Minibinder design against a bacterial Lipo-like protein

Sequence of the target, a bacterial Lipo-like protein: MIRTTIAIALAASVSACAASPESKPKPTSPAVAEVTGTLIWRERILLPPSKVTIQLLDVSLMDAPSKVIAEQVVEGVRSPPVAFKLAFDPKKIEPHARYTVSARVETDGQLRFITDTHNPVITNGVKNLEIVAVGVQR

Starting binder: MSRKEMYFEELLYLIRRSRRRVRYEGLSDGDVRYLRHLFYDKLREYKDKIEPEDYREARREFRRFLQ

The predicted pose of the binder on its target:
């Protein structure tokens, strides 16, 4: 019932609650579409509180860096699943462009998990998906 | 291990693992394209976080992945 009223007013003071179900994404566009889903990894491990970064990327140009269209950061994550919502301006979508969802999990700046497969979205009609990250520890 | 060594070892591991996946698993064109972007972006991000000669080594490994 308390939809957003108190959470907004306490954004700075709520920072101590790292396990907040609201990841505090900033709405940035008056007309938004979303890619939603979950991030998992298959390793059965409880992490120290870790940072998860999930990005919507434009990967259309072979010889250029990817372009970040949207990003969500979730702090204090210890285990999957990690829900995500990536908001973007649908007017900025090119019909022939290639879009993917990428994610990484970092503990104290050390990469623990990363997506290593293409997760196509938007121009293929996909707007909700499960993505899998793989371990990078030795 | 120093922070610089950690970034370098991570980058090499990811590139080499991906080369093995291409060789033994037959990745889709989309996966190969995504991995090219991932490594290009990682090389840019890590350039100032690792020693210059380690960066050159990582770039050599990336070129081998592209082959």
């Amino acid at each position: 019932m308390i939809r957003t009223t108190i959470a907004i007013a306490l954004a700075a003071s709520v920072s101590a609650c790292a396990a907040s179900p609201e990841s505090k994404p900033k709405p940035t566009s008056p007309a938004v579409a979303e890619v939603t889903g979950t991030l998992i990894w298959r390793e059965r491990i409880l992490l120290p509180p870790s940072k998860v970064t999930i990005q919507l990327l434009d990967v259309s140009l072979m010889d250029a860096p990817s372009k970040v269209i949207a990003e969500q950061v979730v702090e204090g994550v210890r285990s999957p699943p990690v829900a995500f919502k990536l908001a973007f301006d649908p007017k900025k979508i090119e019909p022939h462009a290639r879009y993917t969802v990428s994610a990484r999990v970092e503990t104290d700046g050390q990469l623990r998990f990363i997506t290593d497969t293409h997760n196509p979205v938007i121009t293929n009609g996909v707007k909700n998906l499960e993505i899998v990250a793989v371990g990078v520890q030795r | 291990m120093s922070r610089k060594e950690m970034y370098f070892e991570e980058l090499l591991y990811l590139i080499r693992r991906s080369r093995r996946r291409v060789r033994y698993e037959g990745l889709s064109d989309g996966d190969v394209r995504y991995l090219r972007h991932l490594f290009y972006d990682k090389l840019r991000e890590y350039k100032d976080k690792i020693e210059p000669e380690d960066y050159r080594e990582a770039r050599r490994e990336f070129r081998r992945f592209l082959q």

All structures and binding effects here are predicted by computation, and none is measured in the laboratory.

The first candidate carries Arg3→His, Arg33→Gln and His37→Leu. Once these swaps are made, the predicted interaction with the target is badly undermined. Leu37 still rests against target Val59, but cannot make the histidine's hydrogen bonds to the target backbone at Val59, Leu61 and Ala64. His3 loses the bond to target Asp108. Gln33 removes a positive charge near target Arg98, but any relief appears outweighed.

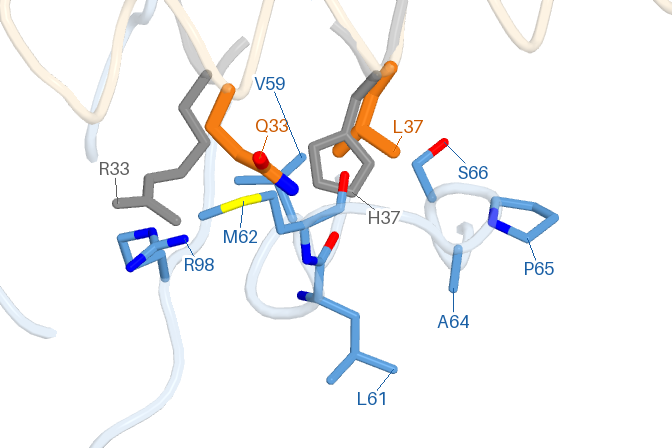
His37→Leu and Arg33→Gln near target Val59, Met62 and Arg98, with old side chains gray, new ones orange and target residues blue. These views use one predicted model apiece and draw its polar contacts as dashes; the description keeps to bonds found in a majority of the models.

Swapping in Arg17→Glu and Tyr34→Gln is expected to leave a much weaker binder, with no reliable docked position. In the parent sequence, Arg17 forms a salt bridge with target Asp116, which glutamate would likely repel. Tyr34 lies against target Thr100, Ser102 and Asp116 through His118, a surface that glutamine probably cannot cover.

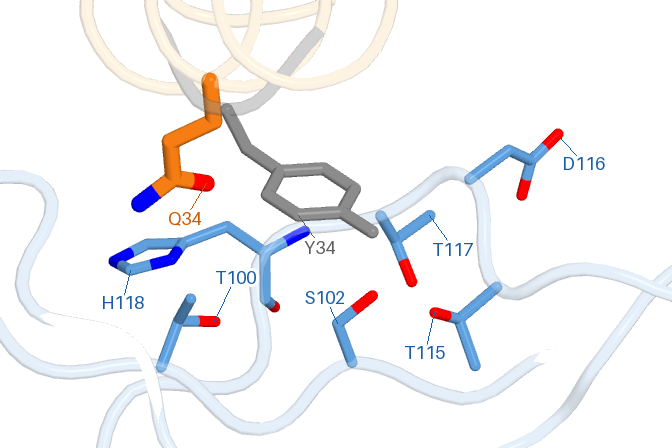
Tyr34→Gln, overlaid on the parent's pose, with target Thr100, Ser102 and Thr115 through His118.

Once Tyr7→Phe and Leu35→Phe are introduced, the modelled interaction weakens sharply. Position 7 loses a marginal contact with target Gly109, and Phe35 meets target Asp116 as leucine did. However, binder Arg17 loses its salt bridge to Asp116, suggesting that the bulkier ring may disturb its surroundings.

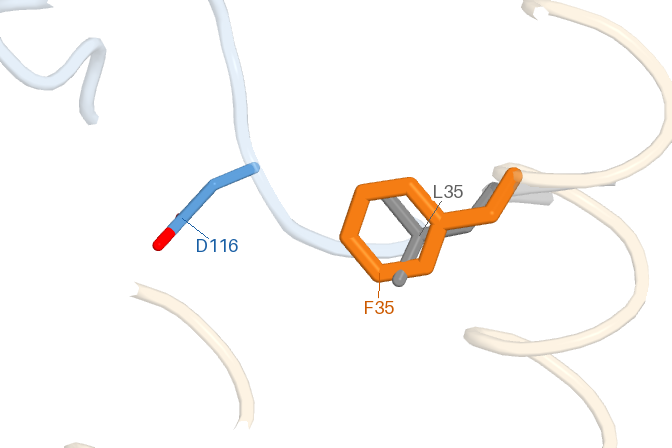
Leu35→Phe beside target Asp116.

Looking at Ser2→Thr and Tyr7→His, the predicted verdict is favorable, and this candidate becomes the parent sequence. Position 2 stays clear of the target, and His7 only grazes target Gly109, as tyrosine did. Binder Arg17 gains a hydrogen bond to the backbone of target Gly135, while Tyr34 loses one to target Ser102. These contacts do not clearly explain the gain.

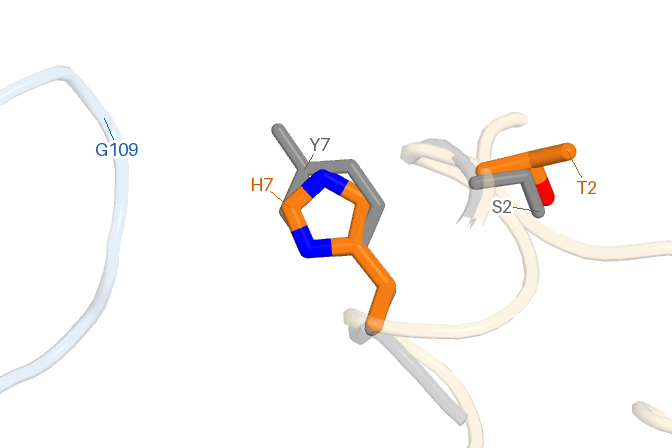
Tyr7→His and Ser2→Thr, shown with target Gly109.

For Gly30→Val and Arg36→Ile, the model gives severely impaired binding. Val30 sits more firmly against target His118, and Ile36 keeps only a light touch on target Met62. Farther along the second helix, binder Tyr40 and Asp41 lose their packing against target Pro65. Both new residues are β-branched and may suit this helix poorly.

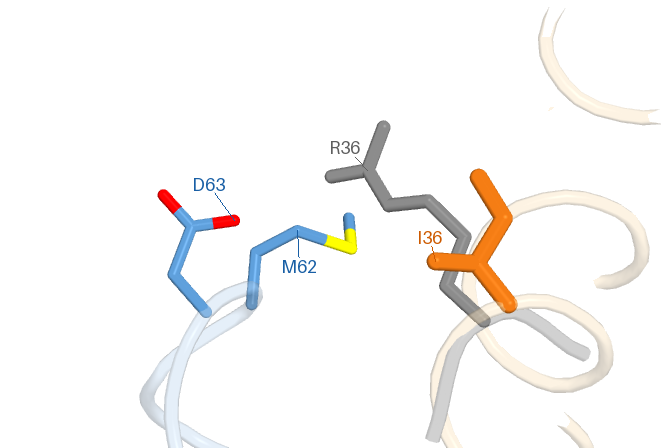
Arg36→Ile near target Met62 and Asp63.

With Leu35→Tyr, Arg36→Asp and Arg44→Phe, the computed interaction is greatly undermined, and no dependable pose emerges. Tyrosine may crowd target Asp116 where leucine fitted, and Asp36 brings a negative charge near target Asp63. Arg44, which lay against target Pro65, changes too, so the cause is unresolved.

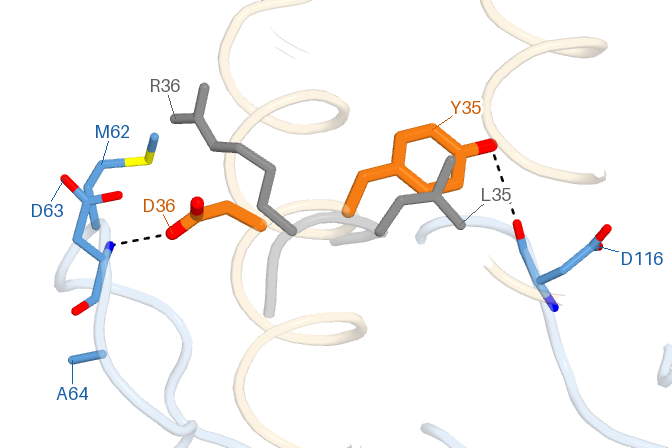
Arg36→Asp and Leu35→Tyr with target Met62, Asp63, Ala64 and Asp116.

Swapping in Arg17→Asp, Arg21→Glu and Tyr34→Lys is predicted to make a far weaker binder, whose placement is uncertain. Both arginines on the first helix paired with target Asp116, so acids here would probably turn attraction into repulsion. Lysine also lacks the broad ring that Tyr34 laid against the target.

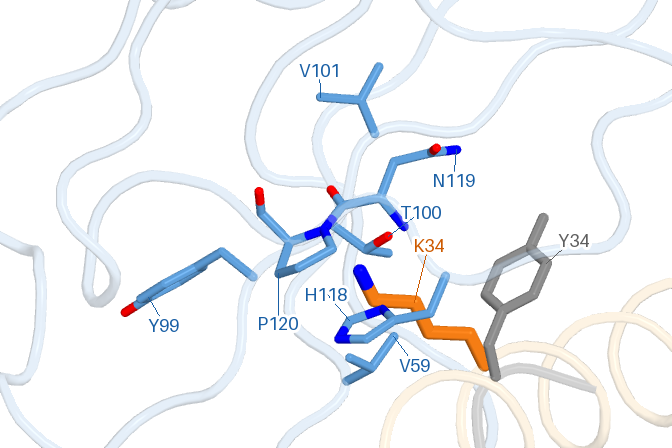
Tyr34→Lys, overlaid on the parent's pose, near target Val59, Thr100 and His118.

Once Tyr34→Ser and Arg44→Tyr are introduced, the predicted interaction weakens greatly. Tyr44 retains the contact with target Pro65. Ser34 touches and hydrogen-bonds to target His118, but gives up the tyrosine's remaining packing and its bonds to target Thr115. Serine's short reach is the likelier problem.

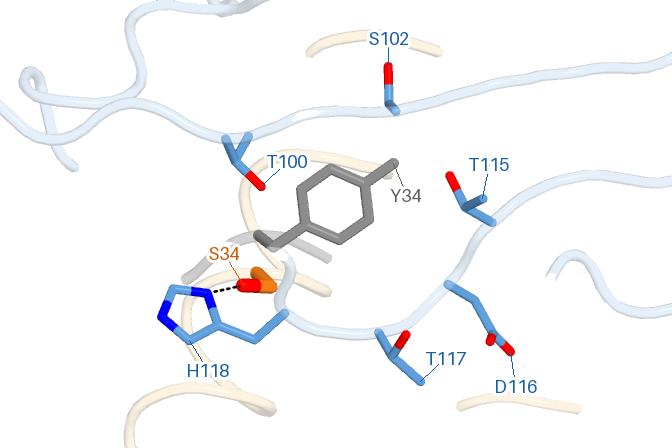
Tyr34→Ser with target Thr100, Ser102 and Thr115 through His118.

Looking at Leu38→Arg and Tyr40→Arg, the computed verdict is favorable, and both swaps enter the parent sequence. Arg38 preserves leucine's packing against target Ile114, adding a hydrogen bond to the backbone of target Thr115 and a salt bridge to target Asp116. Arginine plausibly fits because its hydrocarbon stem can cover a nonpolar residue while its charged tip reaches an acid. Arg40 trades contact with target Ala64 and Pro65 for a bond to the backbone of target Met62. Either swap could drive the gain.

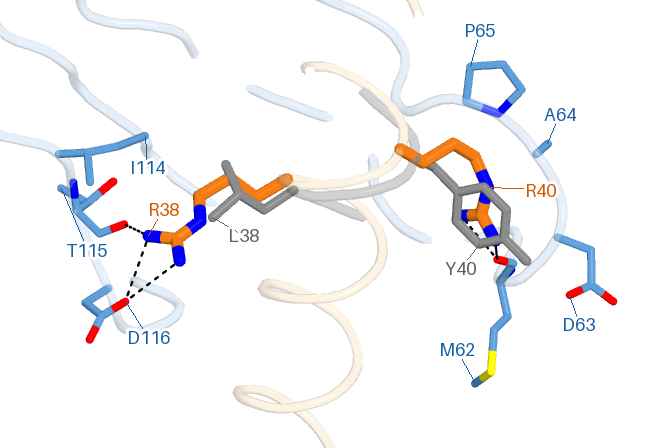
Tyr40→Arg and Leu38→Arg with target Met62 through Pro65 and Ile114 through Asp116.

The model output for Arg21→Met, Tyr34→Arg and Arg36→His is heavily impaired binding, without a trustworthy pose. Methionine cannot reproduce Arg21's salt bridge and backbone hydrogen bond with target Asp116, and arginine may fill the flat Tyr34 site poorly. Arg36 had only brushed target Met62.

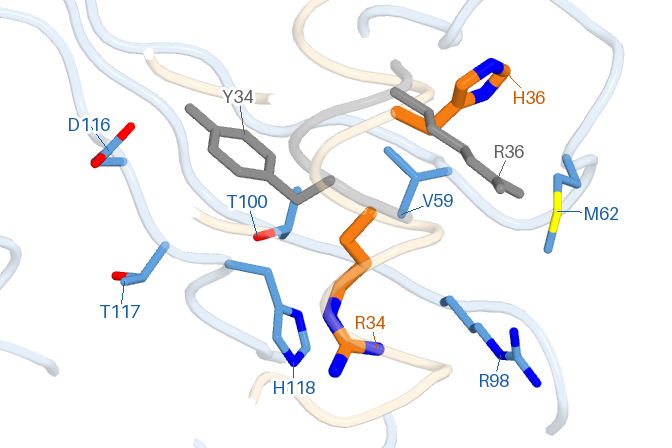
Tyr34→Arg and Arg36→His, overlaid on the parent's pose, near target Met62, Thr100 and His118.

Once Arg3→His, Arg36→Lys and Arg44→His are made, the predicted interaction is severely undermined, and the binder finds no convincing position. Arg3 lightly touched target Asp108 and Gly109, Arg36 grazed target Met62, and Arg44 rested on target Pro65. Such modest contacts do not account for so large a loss.

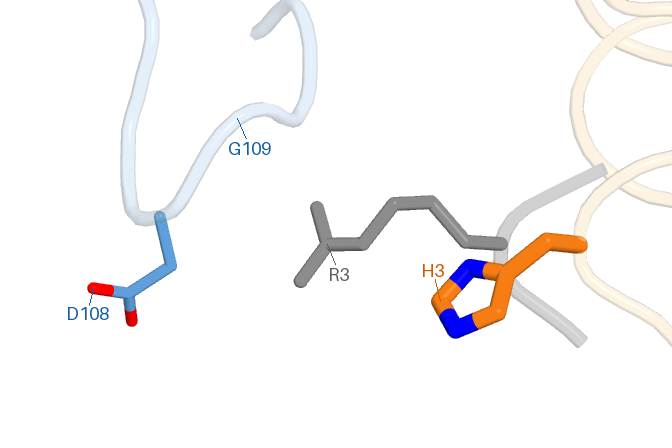
Arg3→His near target Asp108 and Gly109.

Swapping in Met6→Arg and Asp31→Thr is expected to give a much weaker binder, with no secure pose. Met6 packed against target Gln110, where a charged replacement may fit badly. Asp31 touched target Thr117 and bonded to the backbone of target His118. This candidate cannot separate the two effects.

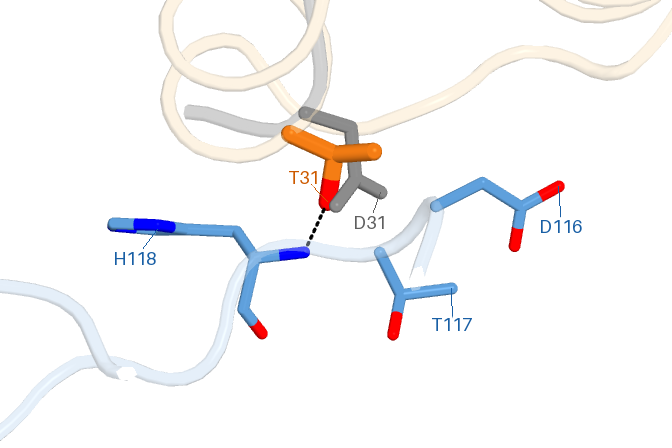
Asp31→Thr beside target Asp116, Thr117 and His118.

With Arg17→Lys, Gly30→Glu and Arg33→Gly, the modelled interaction weakens drastically, and its geometry is unclear. Lysine keeps the charge that paired with target Asp116, but has less reach. Glutamate adds bulk near target His118. Glycine removes Arg33's bonds to the backbone of target Val59 and Ser60, and may also loosen the helix.

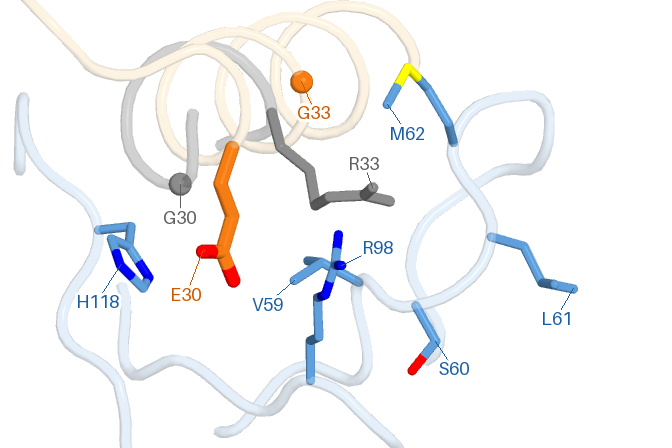
Arg33→Gly and Gly30→Glu, overlaid on the parent's pose, near target Val59, Ser60, Arg98 and His118.

Looking at Arg3→Met, Tyr13→Met and Tyr34→His, the predicted verdict is strongly unfavorable, with no reliable complex. Methionine lacks the hydroxyl of Tyr13, which bonded to the backbone of target Gly135. Histidine's smaller ring may not span from target His118 to Thr115 as Tyr34 did. Arg3 made only faint contact.

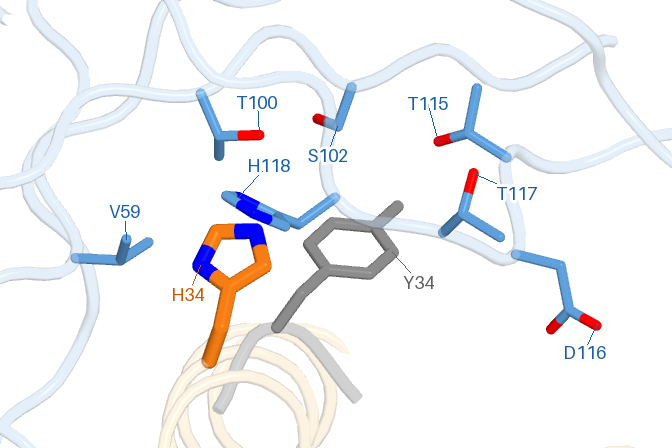
Tyr34→His, overlaid on the parent's pose, with target Thr100, Ser102 and Thr115 through His118.

For Leu14→Val and Tyr34→Phe, the model gives greatly impaired binding and no credible pose. Phenylalanine keeps the ring but drops the hydroxyl that bonded to target Thr115, suggesting that packing alone is insufficient. However, shortening Leu14, which skimmed target Leu111 and Ile114, could also contribute.

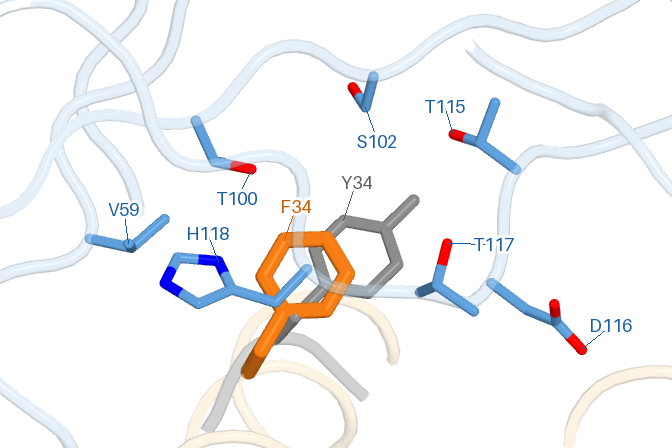
Tyr34→Phe with target Thr100, Ser102 and Thr115 through His118.

Once Tyr13→Gln, Gly30→Tyr and Arg36→Ile are made, the computed interaction is badly undermined. The binder shifts, and neither Gln13 nor Ile36 holds a lasting target contact. Tyr30 only brushes target Val59 and His118, while binder Arg33 loses its hold on Val59. A large ring replacing glycine may be pushing the binder out of place.

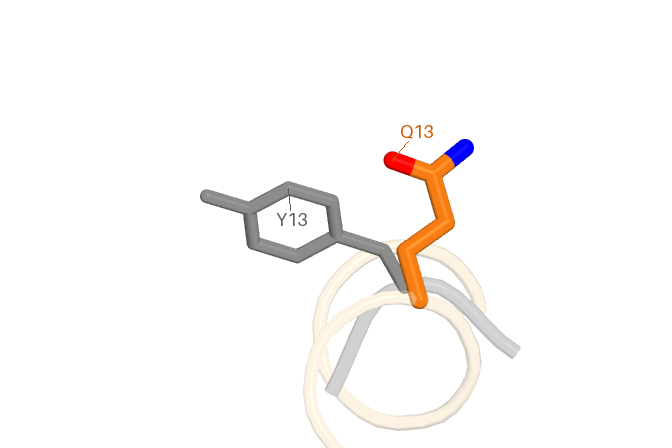
Tyr13→Gln, with the parent binder overlaid on the new pose.

Swapping in Tyr13→Ser, Asp31→Thr and Phe39→Asn is predicted to leave a stronger binder, and all three are kept. Ser13 gives up the tyrosine's packing and its bond to target Gly135, bonding instead to the backbone of target Val136. Binder Arg17 regains its bond to Gly135, and Tyr34 again reaches target Thr100 and Ser102. Thr31 retains the bond to target His118, while position 39 remains off the interface. No single swap can take the credit, but Thr31 is tolerated here, which casts suspicion on Met6→Arg in the earlier pairing.

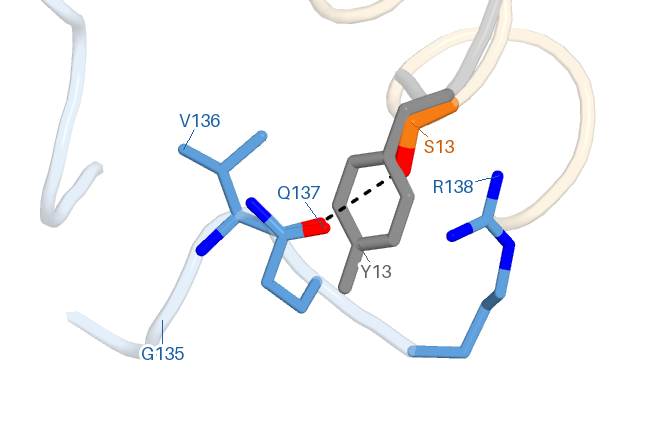
Tyr13→Ser beside target Gly135 through Arg138.

This candidate is the best overall, with a confidently modelled interface and far better predicted binding than the start. It carries Ser2→Thr, Tyr7→His, Tyr13→Ser, Asp31→Thr, Leu38→Arg, Phe39→Asn and Tyr40→Arg.

Final binder: MTRKEMHFEELLSLIRRSRRRVRYEGLSDGTVRYLRHRNRDKLREYKDKIEPEDYREARREFRRFLQ

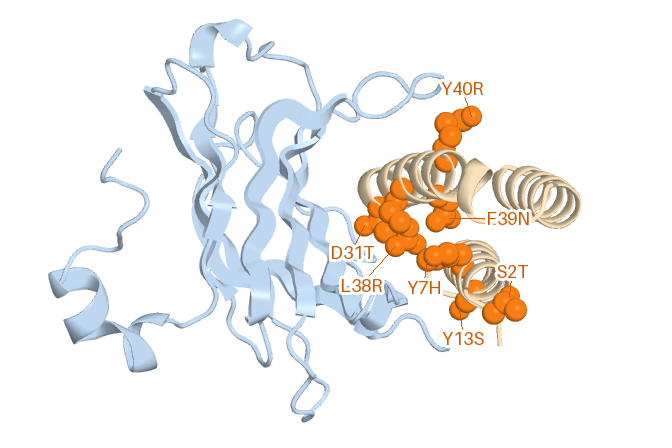
The final complex, with the target pale blue, the binder pale orange and changed side chains as orange spheres.

The predictions favor a binder that surrounds target Asp116 with arginines at positions 17, 21 and 38. They favor tyrosine at 34, packing between target Thr100 and His118 and hydrogen-bonding to Thr115. Binder Arg33 and His37 supply hydrogen bonds to the target backbone from Val59 to Leu61, and Asp41 bonds to target Ser66. Small hydroxyl side chains serve at binder positions 13 and 31, while Met6, Leu14 and Leu35 provide nonpolar packing.

The predictions argue against acids at binder positions 17 and 21, any tested replacement of Tyr34, aromatic rings at 35, and side chains in place of Gly30. Every candidate combines swaps, so these preferences are inferred from recurring patterns rather than isolated effects.